Side-chain changes in a minibinder against a Paenibacillus DUF4375 protein

The starting design was a three-helix minibinder of 69 residues, modelled against a mostly helical site on a DUF4375 domain-containing protein from Paenibacillus. All structures and outcomes here came from computed predictions, and none was measured.

Target sequence: MIIKMQTDVYRSIAQDSLGWKMIEPIIERIKGKDPIEKSQVYAKLTEGQKALFMFFVFHKHTESIDEFYWFSSYFVGDLQAWQALKKGMRQFEDEGMLRLYDQVEALVESYNRKPDRSWREAIVADLEQNEELYGKVSHLYEAYKKQAPATLEHIHYYIQHNVEEFVELVT

Starting design: DDDDDDDAAEKLSIILLLKFGFLPREAFRDFFRQARPIIIEIRRALENGDDDVSELIDELQDIMSQFDR

Structure prediction before any mutation:
Amino acid sequence: MIIKMQTDVYRSIAQDSLGWKMIEPIIERIKGKDPIEKSQVYAKLTEGQKALFMFFVFHKHTESIDEFYWFSSYFVGDLQAWQALKKGMRQFEDEGMLRLYDQVEALVESYNRKPDRSWREAIVADLEQNEELYGKVSHLYEAYKKQAPATLEHIHYYIQHNVEEFVELVT
Amino acid sequence: DDDDDDDAAEKLSIILLLKFGFLPREAFRDFFRQARPIIIEIRRALENGDDDVSELIDELQDIMSQFDR
Repeated sequence: MIIKMQTDVYRSIAQDSLGWKMIEPIIERIKGKDPIEKSQVYAKLTEGQKALFMFFVFHKHTESIDEFYWFSSYFVGDLQAWQALKKGMRQFEDEGMLRLYDQVEALVESYNRKPDRSWREAIVADLEQNEELYGKVSHLYEAYKKQAPATLEHIHYYIQHNVEEFVELVT
Repeated sequence: DDDDDDDAAEKLSIILLLKFGFLPREAFRDFFRQARPIIIEIRRALENGDDDVSELIDELQDIMSQFDR
């Protein structure tokens, strides 16, 4: 699904905002639609647009260490969406974020995946009750916050070299 | 080797994220707390080749509809 945009508007978008500006109209179109209509929109997305969706849905849930922890665990285990997140990040070629994703995956798996392959539910109290877990999560969360600006730069570069995947520029 | 034969699991995850991935934090957690047992049952049934998941899908859709409003 390709959105039209004036060339002057496109060129005025700040480097760290380009990724969000390319996916935001799609997220707004999805709001309030039923699941069938949402699925139809997603099926029309390009691979670059799908990569943006996966990154930004995850990124929205990294505003605190607690949210970063339990949302990562849900993404890896219960939602089984982690590989789709990584696939998108490979497209953006952010090797630093990919290494962080691998470390996050290993951490939540070690704490929340039971021997029978089921997943325990990650909760905020886990960080309060386990000092070792808190320390490890805190380390990865700080690294994520430091890497995220570079991720936005990789996204910006990808969009600029693949504009037709995201938007039709008009004059 | 990294064969994507788990397309069915990925499709379920994408649908769930399309519906509630951008909900406010508390609403997402409330939804997922209710939906989680049903998602587990659906995945277990699909892994066992059980075709009778329609009631589970209906129950999941009922929960999803609560978070439209």

Binder helix 1 supplied a hydrophobic face. Its Ile14, Leu17 and Leu18 lay along target Tyr42, Phe53 and Phe75, and its Phe22 sat among target Trp20, Ile27, Phe53, Phe56, Val57 and Lys60. On helix 2, Phe28 and Phe32 covered a patch that included target Trp70, Tyr74 and Leu79, while Arg36 and Arg43 made polar contacts with target Asp78. Helix 3 rested on target Pro35 through Met64.

Owing to arginine in place of Phe22, the first mutant was predicted to form a weaker complex than the start. The helix 1 ring had been surrounded by largely nonpolar target side chains, including Trp20, Ile27 and Val57. With arginine, the binder could not be placed reliably, plausibly because burying a charge there was costly. The start remained the running best.

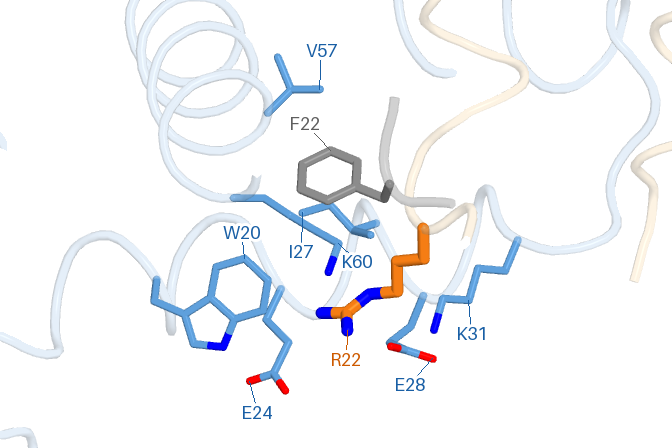
Arginine (orange) in place of binder Phe22 (gray), overlaid on the earlier pose, with target residues including Trp20, Ile27 and Val57 in blue. Dashes in these pictures mark polar contacts in a single prediction; the text goes by what most predictions agree on, which may be fewer bonds.

Predicted binding with lysine in place of Phe32 worsened. This helix 2 ring had rested against target Tyr74, Asp78 and Leu79, and the mutant had no dependable pose. Lysine could in principle pair with the aspartate, but a thin, charged chain was probably a poor substitute for a broad aromatic surface.

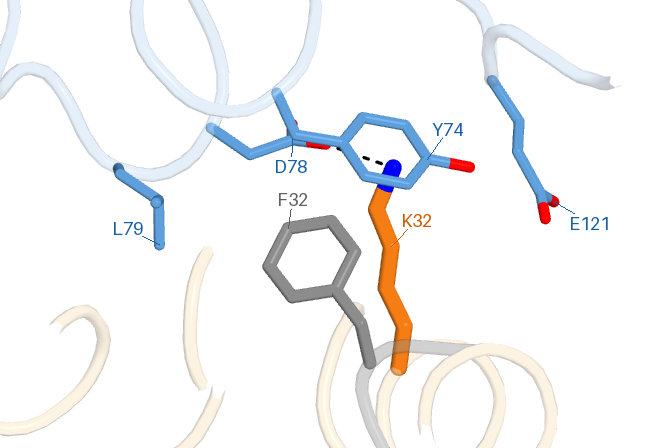
Lysine in place of binder Phe32, with target Tyr74, Asp78, Leu79 and Glu121.

Valine in place of Ile14, tyrosine in place of Leu18 and glutamine in place of Arg29 were together expected to leave the complex about unchanged. On helix 1, position 14 shifted from target Tyr42 to Met54, while Tyr18 kept target Tyr42 and Phe53 and traded Lys38 for Leu45. On helix 2, Gln29 met target Trp70 as arginine had. The packing seemed to rearrange without net benefit, and the changes were not kept.

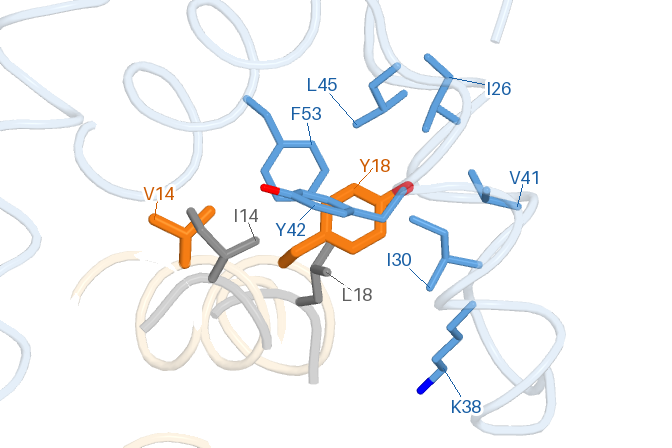
Tyrosine in place of binder Leu18 and valine in place of Ile14, with target Lys38, Tyr42, Leu45 and Phe53.

The mutant with aspartate in place of Leu16 was computed to be strongly affinity-reducing. This helix 1 leucine had only grazed target Leu79, so its contacts did not explain so large an effect, and the mutant's placement was uncertain. Aspartate may have disturbed the binder's own fold, since it suits helices and nonpolar surroundings poorly.

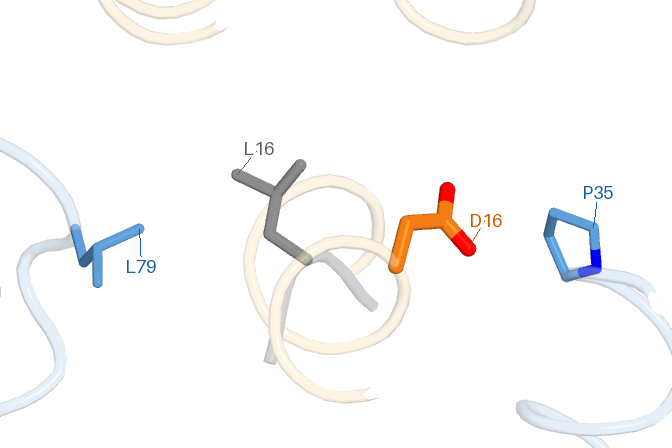
Aspartate in place of binder Leu16, overlaid on the earlier pose, with target Pro35 and Leu79.

With aspartate in place of Phe28, the modelled complex stayed about as strong as before. The helix 2 ring had lain against target Trp70, Phe71 and Tyr74. Aspartate kept Trp70 and formed a hydrogen bond to target His61, although it sat near the like charge of target Glu67 and binder Gly21 lost its own bond to that histidine. The new bond may have offset the losses. The change was set aside.

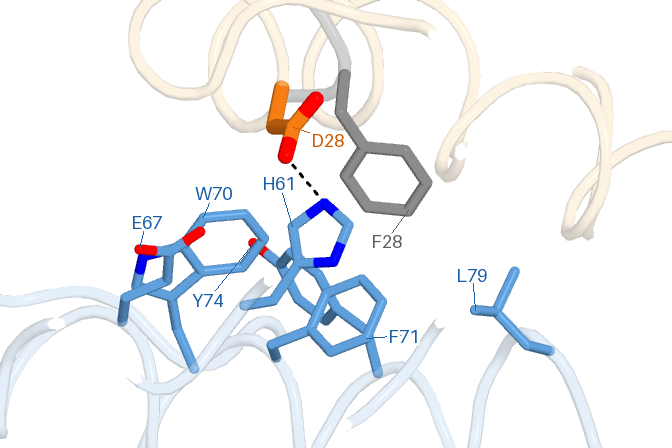
Aspartate in place of binder Phe28, with target His61, Glu67, Trp70, Phe71 and Tyr74.

Predicted binding with threonine in place of Ser13 improved. Threonine preserved this helix 1 position's hydrogen bond to the backbone of target Leu79 and added packing against target Ala81, probably through its extra methyl group. Elsewhere, binder Leu18 reached target Ile30, and binder Arg33 formed a salt bridge with target Glu121. This mutant became the running best.

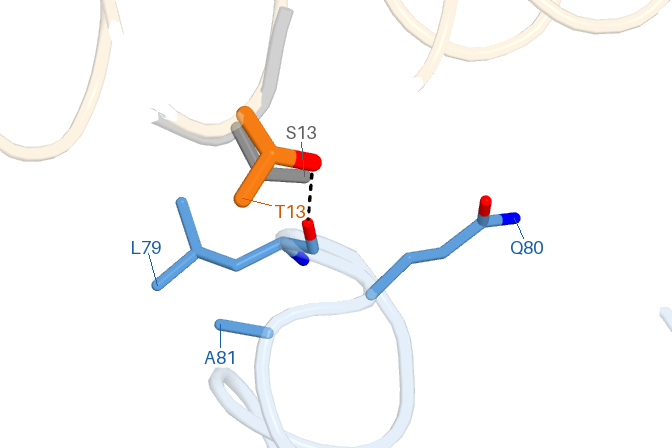
Threonine in place of binder Ser13, with target Leu79, Gln80 and Ala81.

Glutamine in place of Phe32 was expected to weaken the complex relative to the new running best. Phenylalanine had spanned target Tyr74 and Leu79, whereas glutamine held only the tyrosine, and the salt bridge from binder Arg33 to target Glu121 disappeared. Taken with the lysine mutant, this suggested a need for nonpolar bulk, since even an uncharged polar side chain fell short.

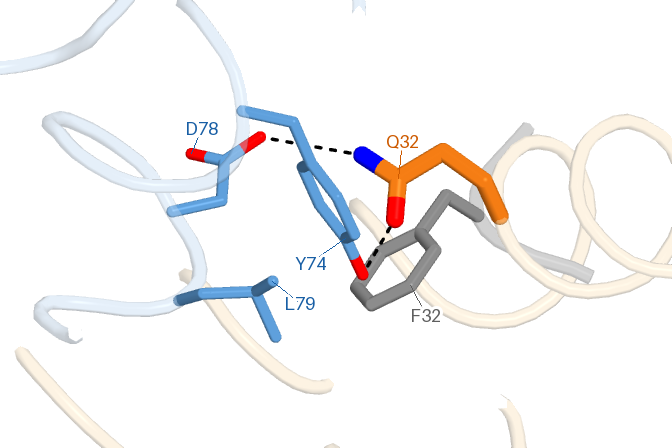
Glutamine in place of binder Phe32, with target Tyr74, Asp78 and Leu79.

The mutant with glutamate in place of Leu17 and lysine in place of Arg36 was classed as sharply reducing predicted affinity. Leu17 had nestled among target Phe53, Met54, Val57, Phe75 and Leu79, and Arg36 had formed a salt bridge with target Asp78. No trustworthy arrangement emerged for the mutant. A carboxylate in that hydrophobic pocket was a plausible cause, but the two changes were not separated.

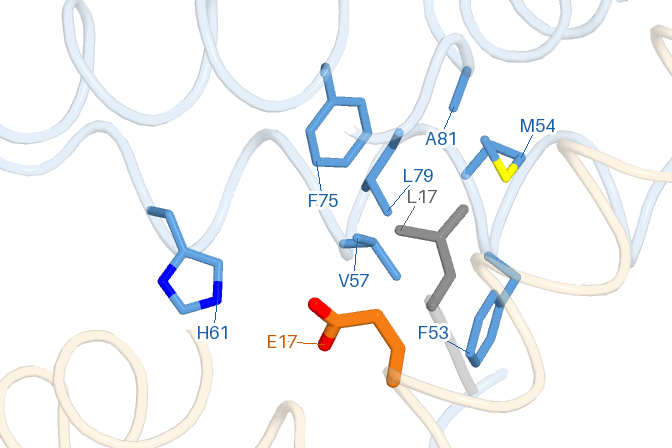
Glutamate in place of binder Leu17, with target Phe53, Met54, Val57, Phe75 and Leu79.

Owing to alanine in place of Arg36, the modelled complex weakened. Short and uncharged, alanine hardly reached target Asp78 from helix 2 and could not keep the salt bridge. Helix 1 contacts also shifted, with binder Lys11 and Ile15 gaining target Tyr42 and binder Leu17 losing target Leu79. The new packing apparently did not make up for the missing charge pair.

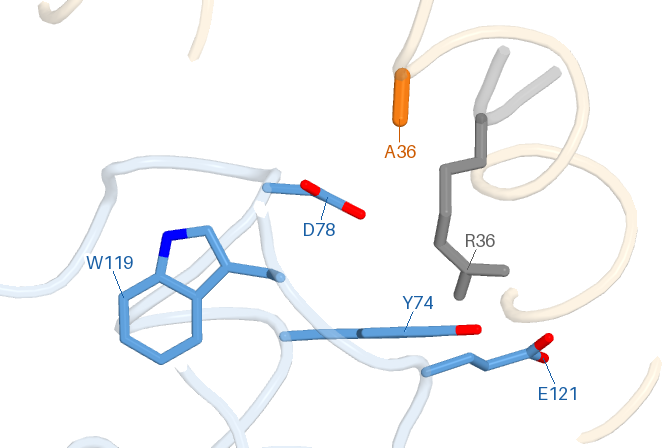
Alanine in place of binder Arg36, with target Tyr74, Asp78, Trp119 and Glu121.

With glycine in place of Arg25, methionine in place of Phe28 and leucine in place of Arg43, predicted binding worsened. All three lay on helix 2. Gly25 gave up most of the contact with target Trp70, and Met28 exchanged target Tyr74 for His61. Leu43 still touched target Gln80 but lost arginine's hydrogen bonds to the backbone of target Asp78 and Leu79. Any of these, or glycine's tendency to loosen helices, could have contributed.

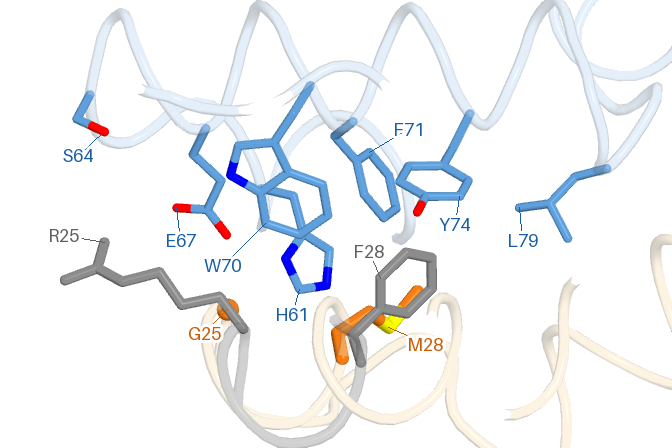
Methionine in place of binder Phe28 and glycine in place of Arg25, with target His61, Trp70, Phe71 and Tyr74.

Methionine in place of Phe22 and leucine in place of Phe32 were expected to weaken the complex. Met22 merely brushed target Ile27, where the ring had also met Trp20, Phe56, Val57 and Lys60. Leu32 retained target Tyr74 but not Leu79. Both replacements were hydrophobic, so ring size or shape seemed to matter at one or both positions.

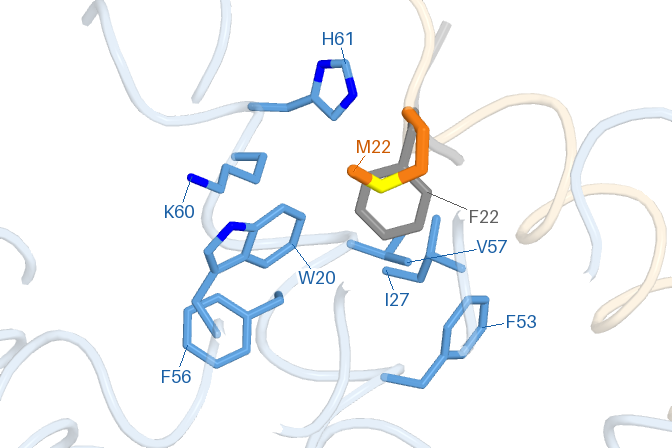
Methionine in place of binder Phe22, with target Trp20, Ile27, Phe56, Val57 and Lys60.

The mutant with proline in place of Gly21 was computed to be affinity-reducing. Proline gained contact with target Val57, but the backbone hydrogen bond to target His61 was gone. The neighbouring binder Phe22 left target Phe56 and Val57 and picked up Lys31. The rigid proline may have distorted this end of helix 1. The Thr13 design remained the running best.

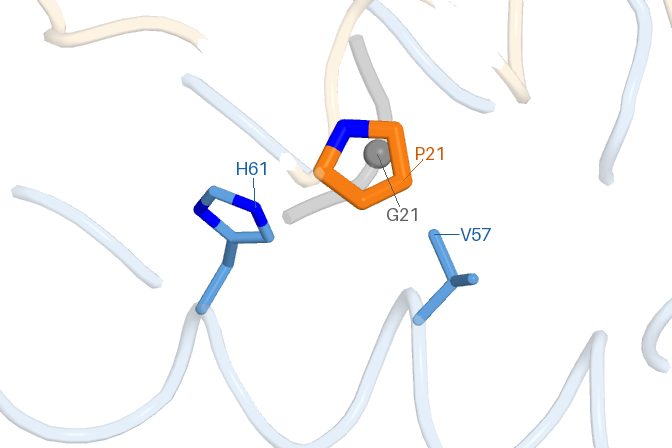
Proline in place of binder Gly21, with target Val57 and His61.

Owing to valine in place of Phe20, arginine in place of Gly21 and lysine in place of Arg69, the predicted complex strengthened. On helix 1, Arg21 reached target Val57 while keeping the backbone bond to His61 that proline had lost. Val20 skimmed target Leu79, where phenylalanine had made no lasting contact, and the terminal residue 69 had no steady partner either way. Binder Arg29 also gained a salt bridge with target Glu121, though some helix 1 packing was lost. No single change could be credited, and all three entered the running best.

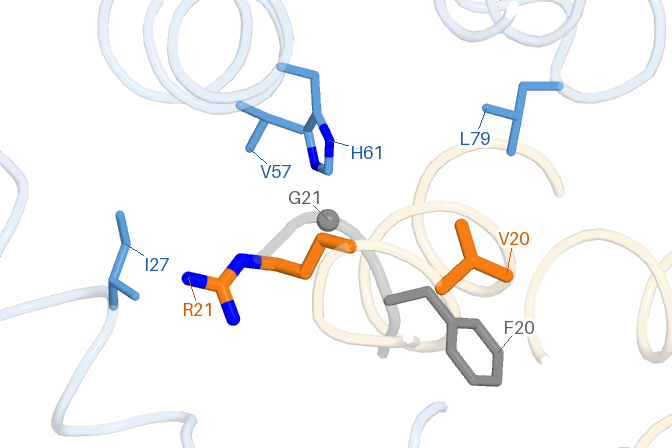
Arginine in place of binder Gly21 and valine in place of Phe20, with target Ile27, Val57, His61 and Leu79.

Predicted binding with leucine in place of Gln61 and arginine in place of Ser65 improved. On helix 3, Gln61 had scarcely met target Ile36, and Ser65 had lacked a stable contact. Leu61 now lay against target Pro35 and Ile36, while Arg65 formed a salt bridge with target Asp34. The pair appeared to complement a nonpolar patch and the acid beside it, and both were carried forward.

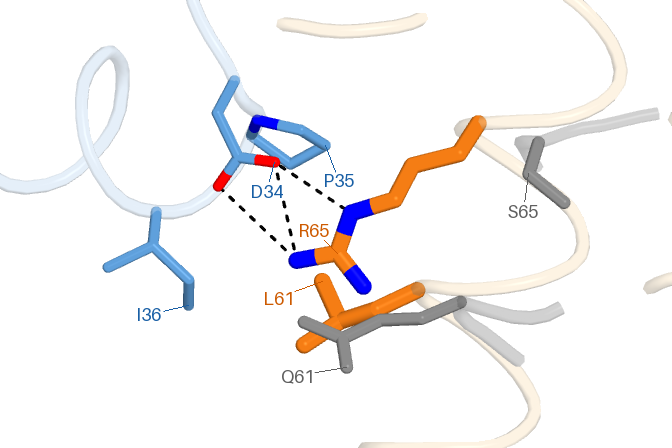
Leucine in place of binder Gln61 and arginine in place of Ser65, with target Asp34, Pro35 and Ile36.

Leucine in place of Ile15 was expected to strengthen the complex. This helix 1 isoleucine had made only glancing contact with target Ser39, whereas leucine settled against target Pro35. The two are isomers, so the gain probably came from the position of the branch, which affects both fit and helix preference. The change was kept.

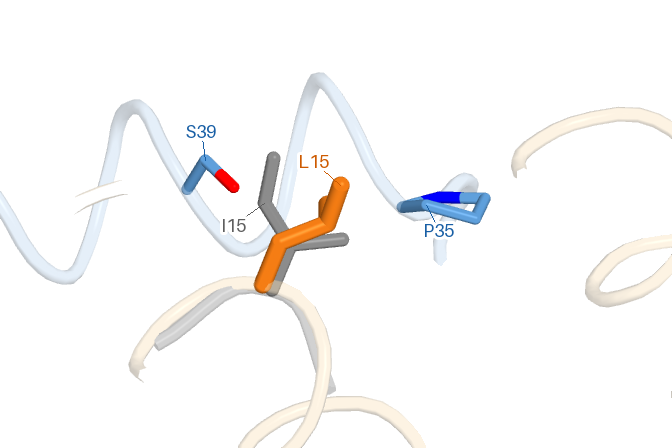
Leucine in place of binder Ile15, with target Pro35 and Ser39.

The mutant with leucine in place of Arg25, tyrosine in place of Arg29 and proline in place of Phe32 was predicted to be strongly affinity-reducing. Arg25 had rested on target Trp70, Arg29 had paired with target Glu121, and Phe32 had covered target Tyr74, Asp78 and Leu79. The mutant could not be positioned with confidence. Proline may have disrupted helix 2 as well as removing the ring, but its share of the loss was unknown.

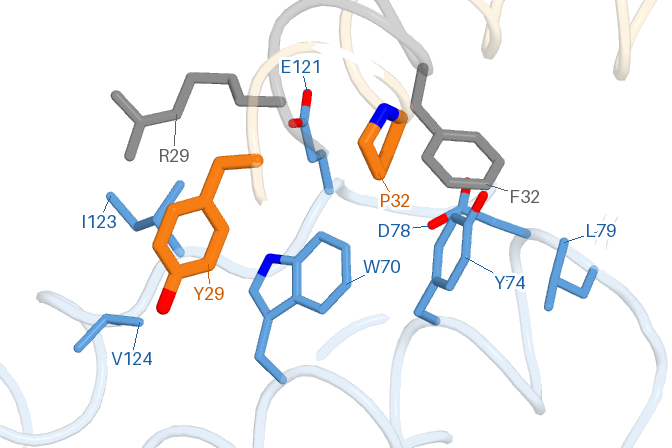
Proline in place of binder Phe32 and tyrosine in place of Arg29, with target Trp70, Tyr74, Asp78, Leu79 and Glu121.

The best design overall carried Thr13, Leu15, Val20, Arg21, Leu61, Arg65 and Lys69. Its predicted binding was far better than that of the start, and its interface was modelled with confidence.

Final design: DDDDDDDAAEKLTILLLLKVRFLPREAFRDFFRQARPIIIEIRRALENGDDDVSELIDELLDIMRQFDK

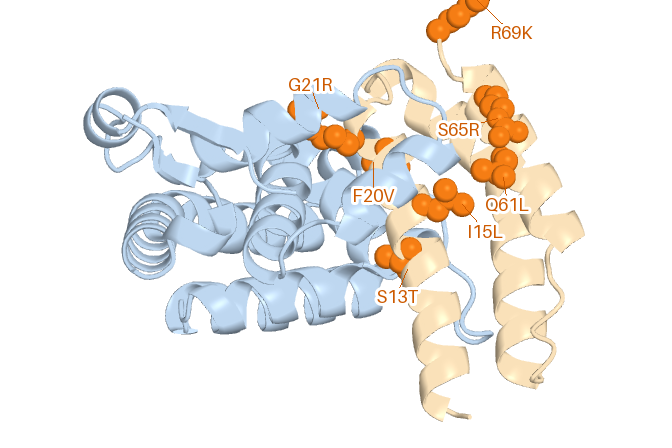
The whole final complex, with the target pale blue, the binder pale orange and side chains that differ from the start as orange spheres.

On binder helix 1, the predictions favored nonpolar side chains, with Leu17 against target Met54 and Phe75, Leu18 against Tyr42 and Phe53, and an aromatic ring at position 22. In the final model that ring lay by target Ile27, Ile30 and Lys31, while the long side chain of binder Arg21 covered target Val57 and Lys60. Position 13 did better with threonine, which offered both a hydrogen bond to the target backbone and packing on Ala81.

On helix 2, they favored phenylalanine at 32 over target Tyr74 and Leu79, and arginine at 36 to pair with target Asp78. Binder Arg29, Arg33 and Arg43 added polar contacts, though none was tested alone, and position 28 tolerated aspartate. Around target Asp34, Pro35 and Ile36, the preferred binder residues were leucines at 15 and 61 and arginine at 65. The predictions argued against a charge at binder position 22, polar side chains at 32, aspartate at 16, proline at 21 and alanine at 36. Glutamate at 17 and proline at 32 also looked worth avoiding, though each was seen only alongside other changes.